# Tuning a minibinder against a nucleoside triphosphate pyrophosphatase

A tryptophan on a β-strand is the landmark of this binding site on a nucleoside triphosphate pyrophosphatase from Actinomycetes. Beside it runs a helix with charged residues toward one end and small side chains toward the other.

The target: MTRRLILASQSPARLGLLKAAGFAPDVIVSGVDEDAVTAPTPAELARALAEAKASVVAARPEARDAVVIGCDSVLDLDGQALGKPADAEEATARWKSMRGRAGTLQTGHCVYADGRWTSAVASTVVRFGEPTDAEIAAYVATGEPLYVAGAFTLDGRSAPFIDGIDGDHGNVIGLSLPLVRRLLAELGVGITELWAPTEA

The starting design, a 75-residue minibinder: SKFAKLVEQMLVNAQSGGMSKEDFIKLLKNAAEIAQRNGMKFTKEILEEVKELMKKYGLYDEEKFEELKKKLFSQ

Folding the sequences together gives this model.
């Protein structure tokens, strides 16, 4: 019997990571006002946002007897927390500021199971390349950076503009599967209890 | 307050699903622990706001709520 998994995130990238890893999550949008959450560091902000999202979804009737995962990512650039850009102008300014630099993708994770919770942050260094002004303009025109924390994707159109990472690539895309495994283990849930049955 | 807004979202969800007062207070305890770890200072005004919300949604238990208040102010 596969135990139910709920992803408290709208992120298609997070859903995709979980599906590719053999999970069958249901998505429930938390509706948390993210602007109302503050924290002293980008890492603690990502953690607090993940905790808030998981807490709200854990109160849903659908979450009864299910595992709930809340997640949130912010780009930490010299201690400044950068979420999704508000518009194309902000996305352009961010790329001009971050090119040639390194930032840290801070992804908060919070897991609820059986009335208990645990949380942590996964941190992955991202080394940005040096796209030209014309390349930045073309990328922003696609609209892609408006929907992701830090205004970039590792696995999308900005991939040629990323020189490398130190750490878990899934953490940059949306969530750290190794960290999810450890958090589940803290709550006594084995990762294989959540795998969807194989069809082949 | 910001905490009370989060709690109201939880209450809406809990009420719609018929959650017991006992189960809700466990979730509230978790949310309060999270808020304290994140640097929030609980005041009487914030806790009164939460109490009134719990009454509004039919999920208030005086004994359990007073127990929670005692833990939060003992820190």
């Amino acid at each position: 019997m596969t135990r139910r998994l709920i992803l408290a995130s709208q992120s298609p990238a997070r859903l995709g990571l979980l599906k590719a890893a053999g999970f069958a999550p249901d998505v429930i949008v938390s509706g948390v006002d993210e602007d109302a959450v503050t924290a002293p560091t980008p890492a603690e902000l990502a953690r607090a946002l993940a905790e808030a999202k998981a807490s709200v979804v854990a109160a849903r009737p659908e979450a009864r007897d299910a595992v709930v995962i809340g997640c949130d990512s912010v780009l930490d650039l010299d201690g400044q927390a950068l979420g999704k850009p508000a518009d194309a102008e902000e996305a352009t300014a961010r790329w001009k500021s971050m090119r040639g630099r390194a930032g840290t993708l801070q992804t908060g994770h919070c897991v609820y199971a059986d009335g208990r919770w645990t949380s942590a942050v996964a941190s992955t260094v991202v080394r940005f390349g040096e796209p030209t002004d014309a390349e930045i303009a073309a990328y922003v025109a696609t609209g892609e950076p408006l929907y992701v924390a830090g205004a970039f994707t590792l696995d999308g159109r900005s991939a040629p503009f990323i020189d490398g990472i130190d750490g878990d690539h899934g953490n940059v895309i949306g969530l750290s599967l190794p960290l999810v495994r450890r958090l589940l283990a803290e709550l006594g849930v084995g990762i294989t209890e959540l795998w969807a049955p194989t069809e082949a | 307050s910001k905490f009370a807004k989060l709690v109201e979202q939880m209450l809406v969800n809990a009420q719609s699903g018929g959650m017991s007062k006992e189960d809700f207070i466990k979730l509230l305890k978790n949310a309060a622990e999270i808020a304290q770890r994140n640097g929030m200072k609980f005041t009487k005004e914030i806790l009164e706001e939460v109490k009134e919300l719990m009454k509004k949604y039919g999920l208030y238990d005086e004994e359990k709520f007073e127990e929670l208040k005692k833990k939060l102010f003992s820190q």

The binder met this surface with its first two helices, the second lying against that tryptophan, W117. All structures and binding changes here were computed by a prediction model, and none was measured.

1. The first trial changed L to Q at position 27, in the binder's second helix, where leucine rested against the target's A58, A59 and Y112. The variant was predicted to bind far less strongly than the starting design. It could not be placed reliably on the target, perhaps because a polar amide suits this nonpolar patch poorly.

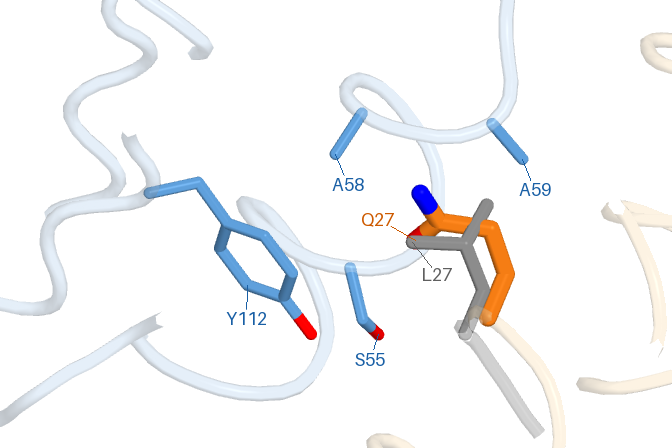
L to Q at position 27, with the old side chain gray, the new one orange and the target's S55, A58, A59 and Y112 blue. Here and below, any dashes link polar atoms that lie close in one sampled model; only those that persist from model to model count as bonds in the text.

2. Next came N to E at position 30. This second-helix asparagine hydrogen-bonded to the backbone of the target's G115 and leaned on W117. The substitution greatly loosened predicted binding. No dependable arrangement emerged; one possible reason is that glutamate cannot donate a hydrogen bond as asparagine can.

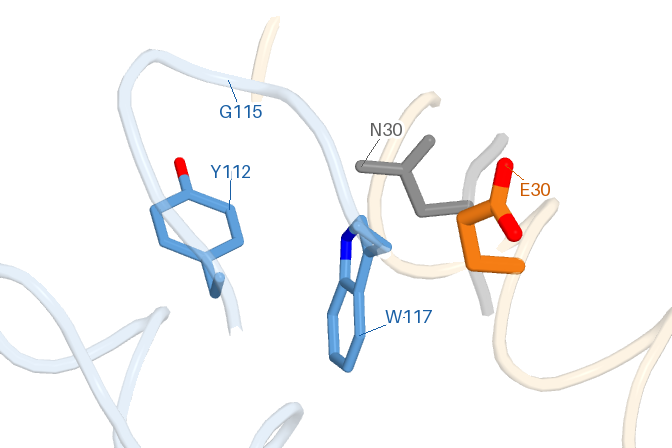
N to E at position 30, with the target's Y112, G115 and W117.

3. S to E at position 16 replaced a first-helix serine that only grazed the target's P61. The predicted effect was favorable, and this became the best design so far. The glutamate made no lasting target contact, so the contacts do not explain the gain.

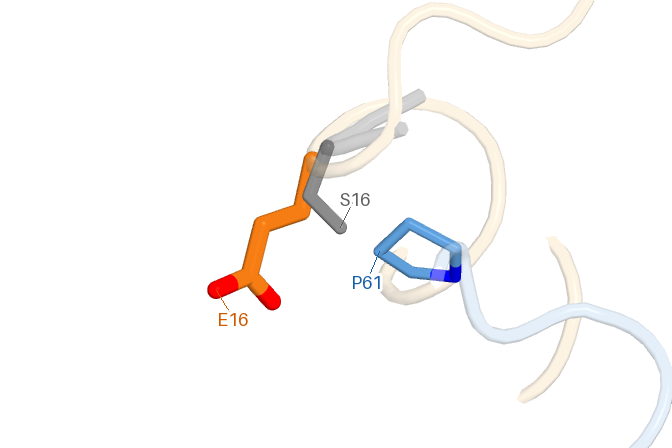
S to E at position 16, with the target's P61.

4. G to N at position 17 added a side chain late in the first helix, where glycine brushed the target's P61. Modelled binding was far weaker than for the best design so far. The binder's placement became uncertain, suggesting that this spot may need glycine's small size or backbone freedom.

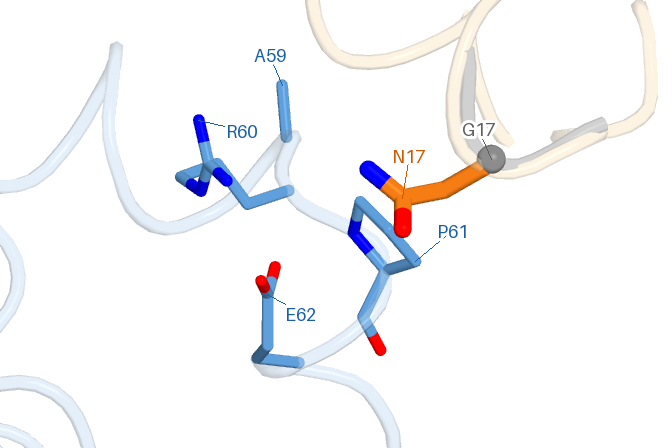
G to N at position 17, overlaid on the earlier design's pose, with the target's A59, R60, P61 and E62.

5. I to M at position 25 altered a second-helix residue with no consistent target contact. The substitution left predicted binding about the same and was not kept. Methionine also stayed clear of the target, and the binder's L27 lost its contact with the target's Y112 at no evident cost.

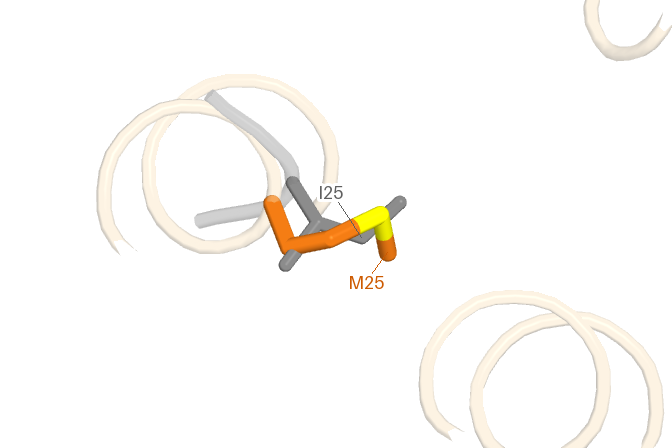
I to M at position 25, with no target residue near enough to draw.

6. R to S at position 37 removed a second-helix arginine that formed a salt bridge with the target's E51 and lay against R47, despite their shared positive charge. The prediction was strongly unfavorable. Serine held on to neither residue, so the lost bridge and packing probably outweighed any relief from repulsion.

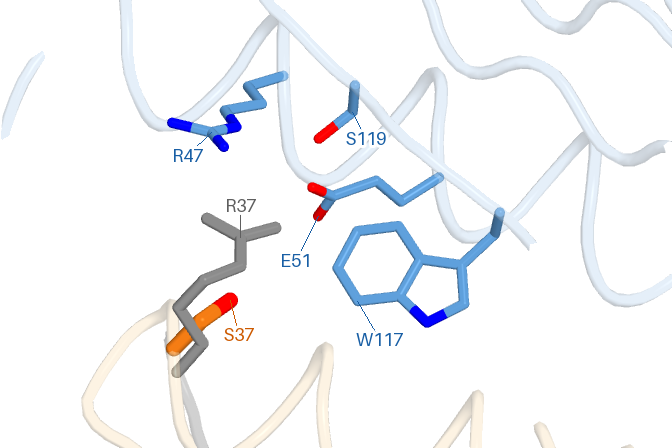
R to S at position 37, with the target's R47, E51, W117 and S119.

7. M to I at position 10 reshaped a first-helix residue nestled against the target's S55 and V56. The variant was expected to bind far less strongly than the best design so far. Isoleucine kept both contacts, but the binder's L6 left the target's V56, and its N30 and N38 lost their hydrogen bonds to the target. Branching near the backbone may have shifted how the binder sat.

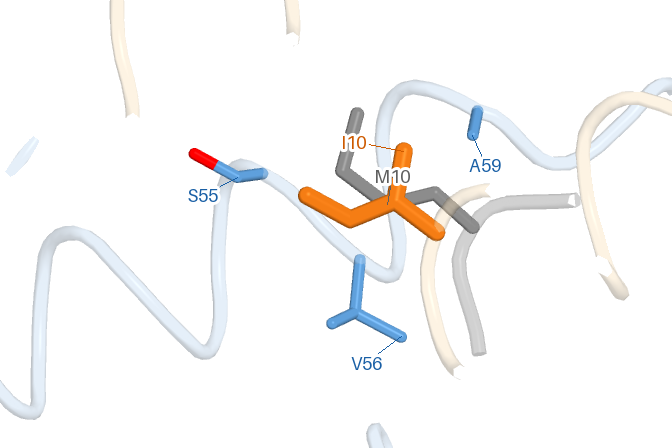
M to I at position 10, with the target's S55, V56 and A59.

8. M to W at position 10 replaced the same methionine beside the target's S55 and V56. The substitution sharply loosened computed binding. No trustworthy complex resulted. Taken with the isoleucine result, this suggests that the space favors a slender, flexible side chain.

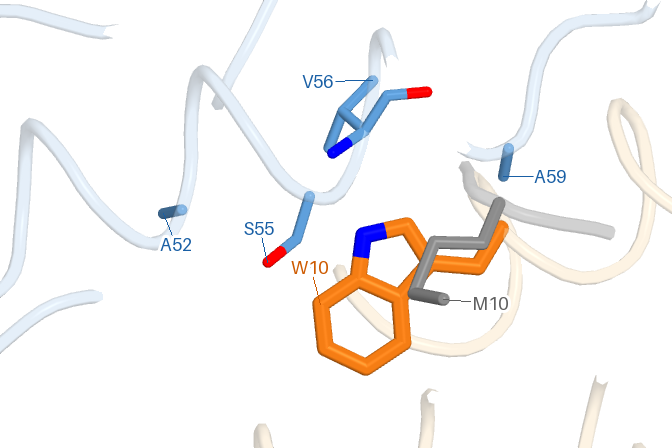
M to W at position 10, with the target's A52, S55, V56 and A59.

9. N to I at position 30 revisited the asparagine that touched the target's G115 and W117. The modelled effect was very unfavorable. Isoleucine lay against the target's Y112 and W117 but gave up the bond to G115. Like glutamate, it lacks a side-chain hydrogen-bond donor, which could explain both results.

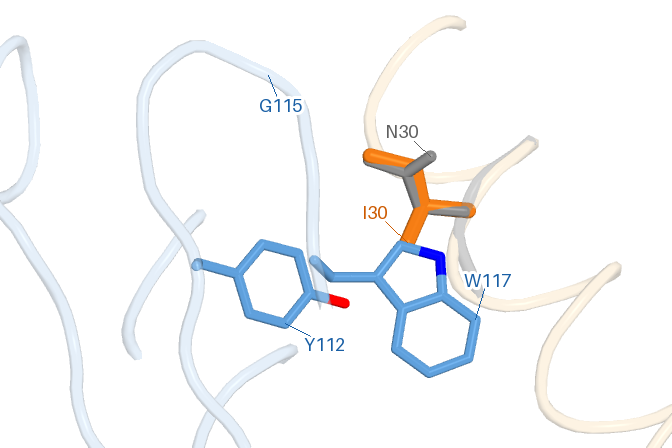
N to I at position 30, with the target's Y112, G115 and W117.

10. E to F at position 33 replaced a second-helix glutamate that skimmed the target's W117. Predicted binding fell far below that of the best design so far. The variant found no convincing position on the target; the ring may have been too bulky for this spot.

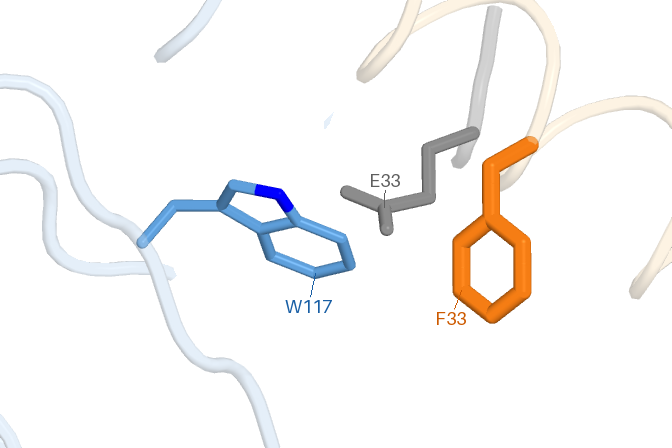
E to F at position 33, with the target's W117.

11. F to L at position 73 changed a fourth-helix residue that did not engage the target. Built into the best design so far, the substitution tightened predicted binding and was carried forward with E16. Leucine made no regular contact either, so any benefit was presumably indirect, perhaps through the binder's own packing.

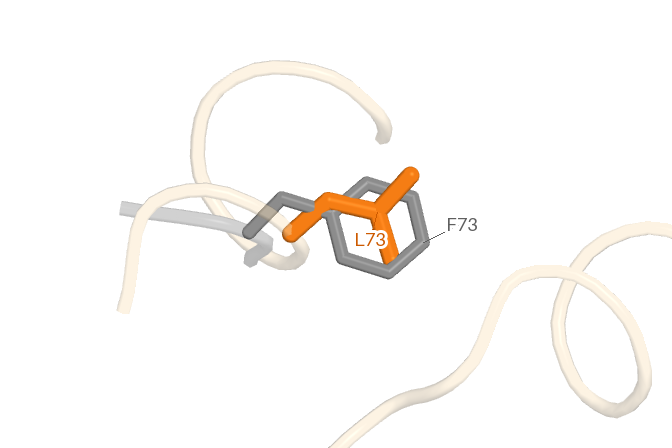
F to L at position 73, with no target residue near enough to draw.

12. N to Q at position 38 lengthened a second-helix amide that hydrogen-bonded to the target's E51. The predicted effect was strongly favorable, and the substitution joined E16 and L73. Glutamine kept the bond, and the binder's E33 settled against W117, while its K2 lost contact with the target's A36 and its Q9 lost a hydrogen bond to the target's G31 backbone. The extra reach may have let the second helix sit more comfortably.

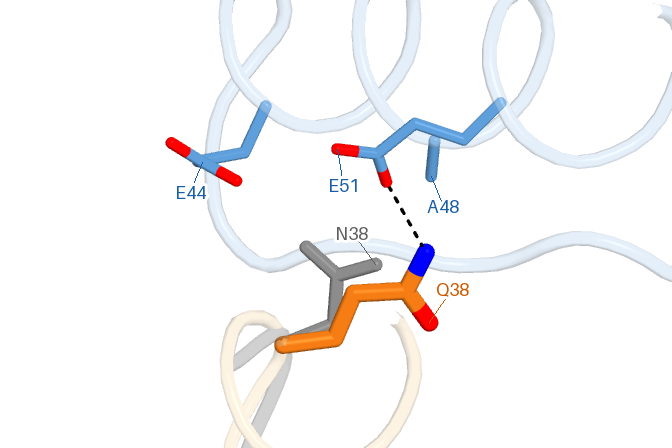
N to Q at position 38, with the target's E44, A48 and E51.

13. G to N at position 17 was tried in the updated design, where the glycine's backbone now hydrogen-bonded to the target's R64. The variant was predicted to bind far less strongly than the best design so far. Its placement was again unreliable, supporting the idea that glycine's size or flexibility mattered here.

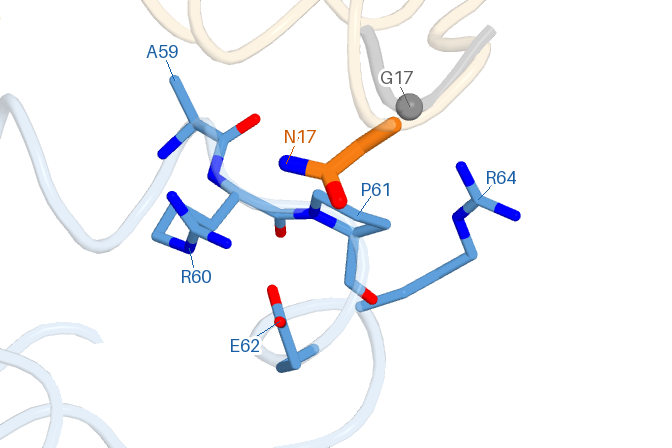
G to N at position 17, overlaid on the earlier design's pose, with the target's A59, R60, P61, E62 and R64.

14. K to R at position 29 exchanged a second-helix lysine that had no stable partner on the target. The substitution roughly preserved modelled binding and was not kept. Arginine found no partner either, and keeping the same charge there probably changed little.

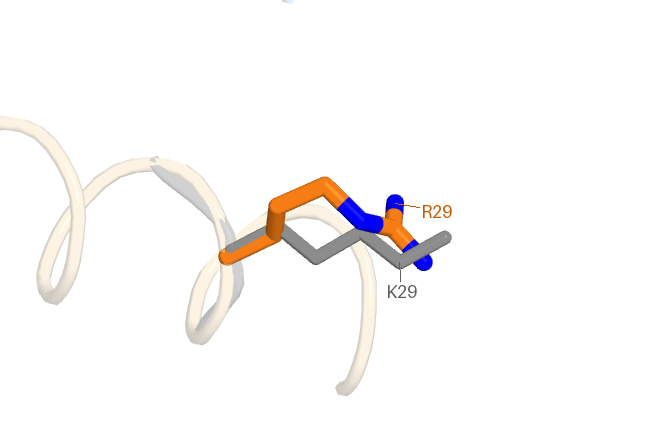
K to R at position 29, with no target residue near enough to draw.

15. I to V at position 34 trimmed a second-helix side chain that pressed against the target's E51 and W117. The computed effect was strongly unfavorable. The complex could not be modelled with confidence, hinting that isoleucine's extra carbon filled an important space.

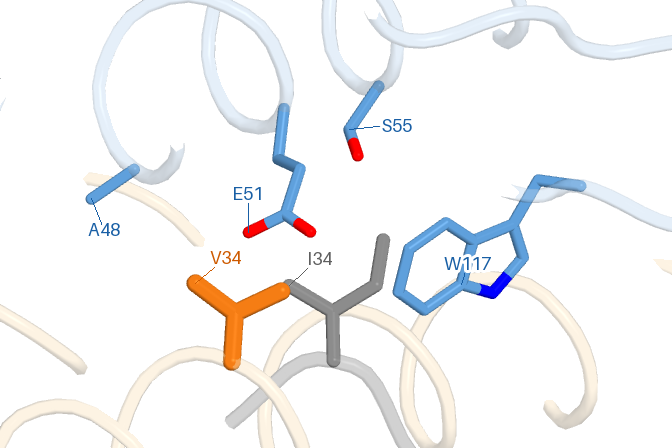
I to V at position 34, with the target's A48, E51, S55 and W117.

The best design overall came from trial 12 and was predicted to bind far more strongly than the start, with a confidently modelled interface. It combined S to E at position 16, N to Q at position 38 and F to L at position 73.

Its sequence: SKFAKLVEQMLVNAQEGGMSKEDFIKLLKNAAEIAQRQGMKFTKEILEEVKELMKKYGLYDEEKFEELKKKLLSQ

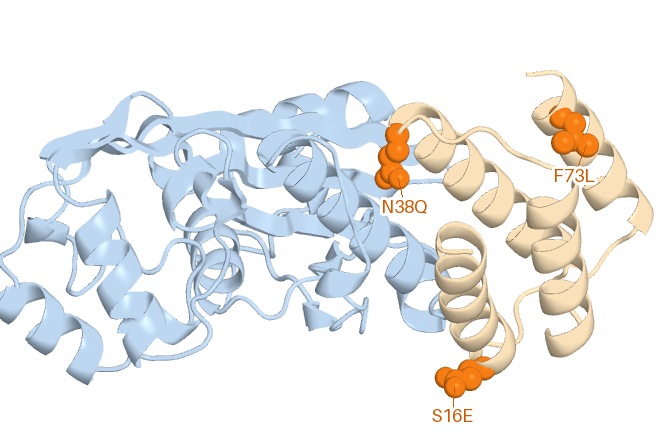
The final complex, with the target pale blue, the binder pale orange and the side chains that differ from the start as orange spheres.

On the binder's first helix, the predictions favored a flexible methionine at 10 against the target's S55 and V56, and glycine at 17 near R64. The binder's L6, Q9 and N13 also lined the interface but were never varied.

On the second helix, they favored nonpolar side chains that fit closely: leucine at 27 over the target's A58 and A59, and isoleucine at 34 against E51 and W117. Around these, they preferred asparagine at 30 for the target's G115 backbone, arginine at 37 for salt bridges to E44 and E51, and the longer amide, glutamine, at 38 for E51. The changes to avoid, on these predictions, were branching or bulk at 10, asparagine at 17, polarity at 27, losing the donor at 30, an aromatic ring at 33 and shorter side chains at 34 or 37.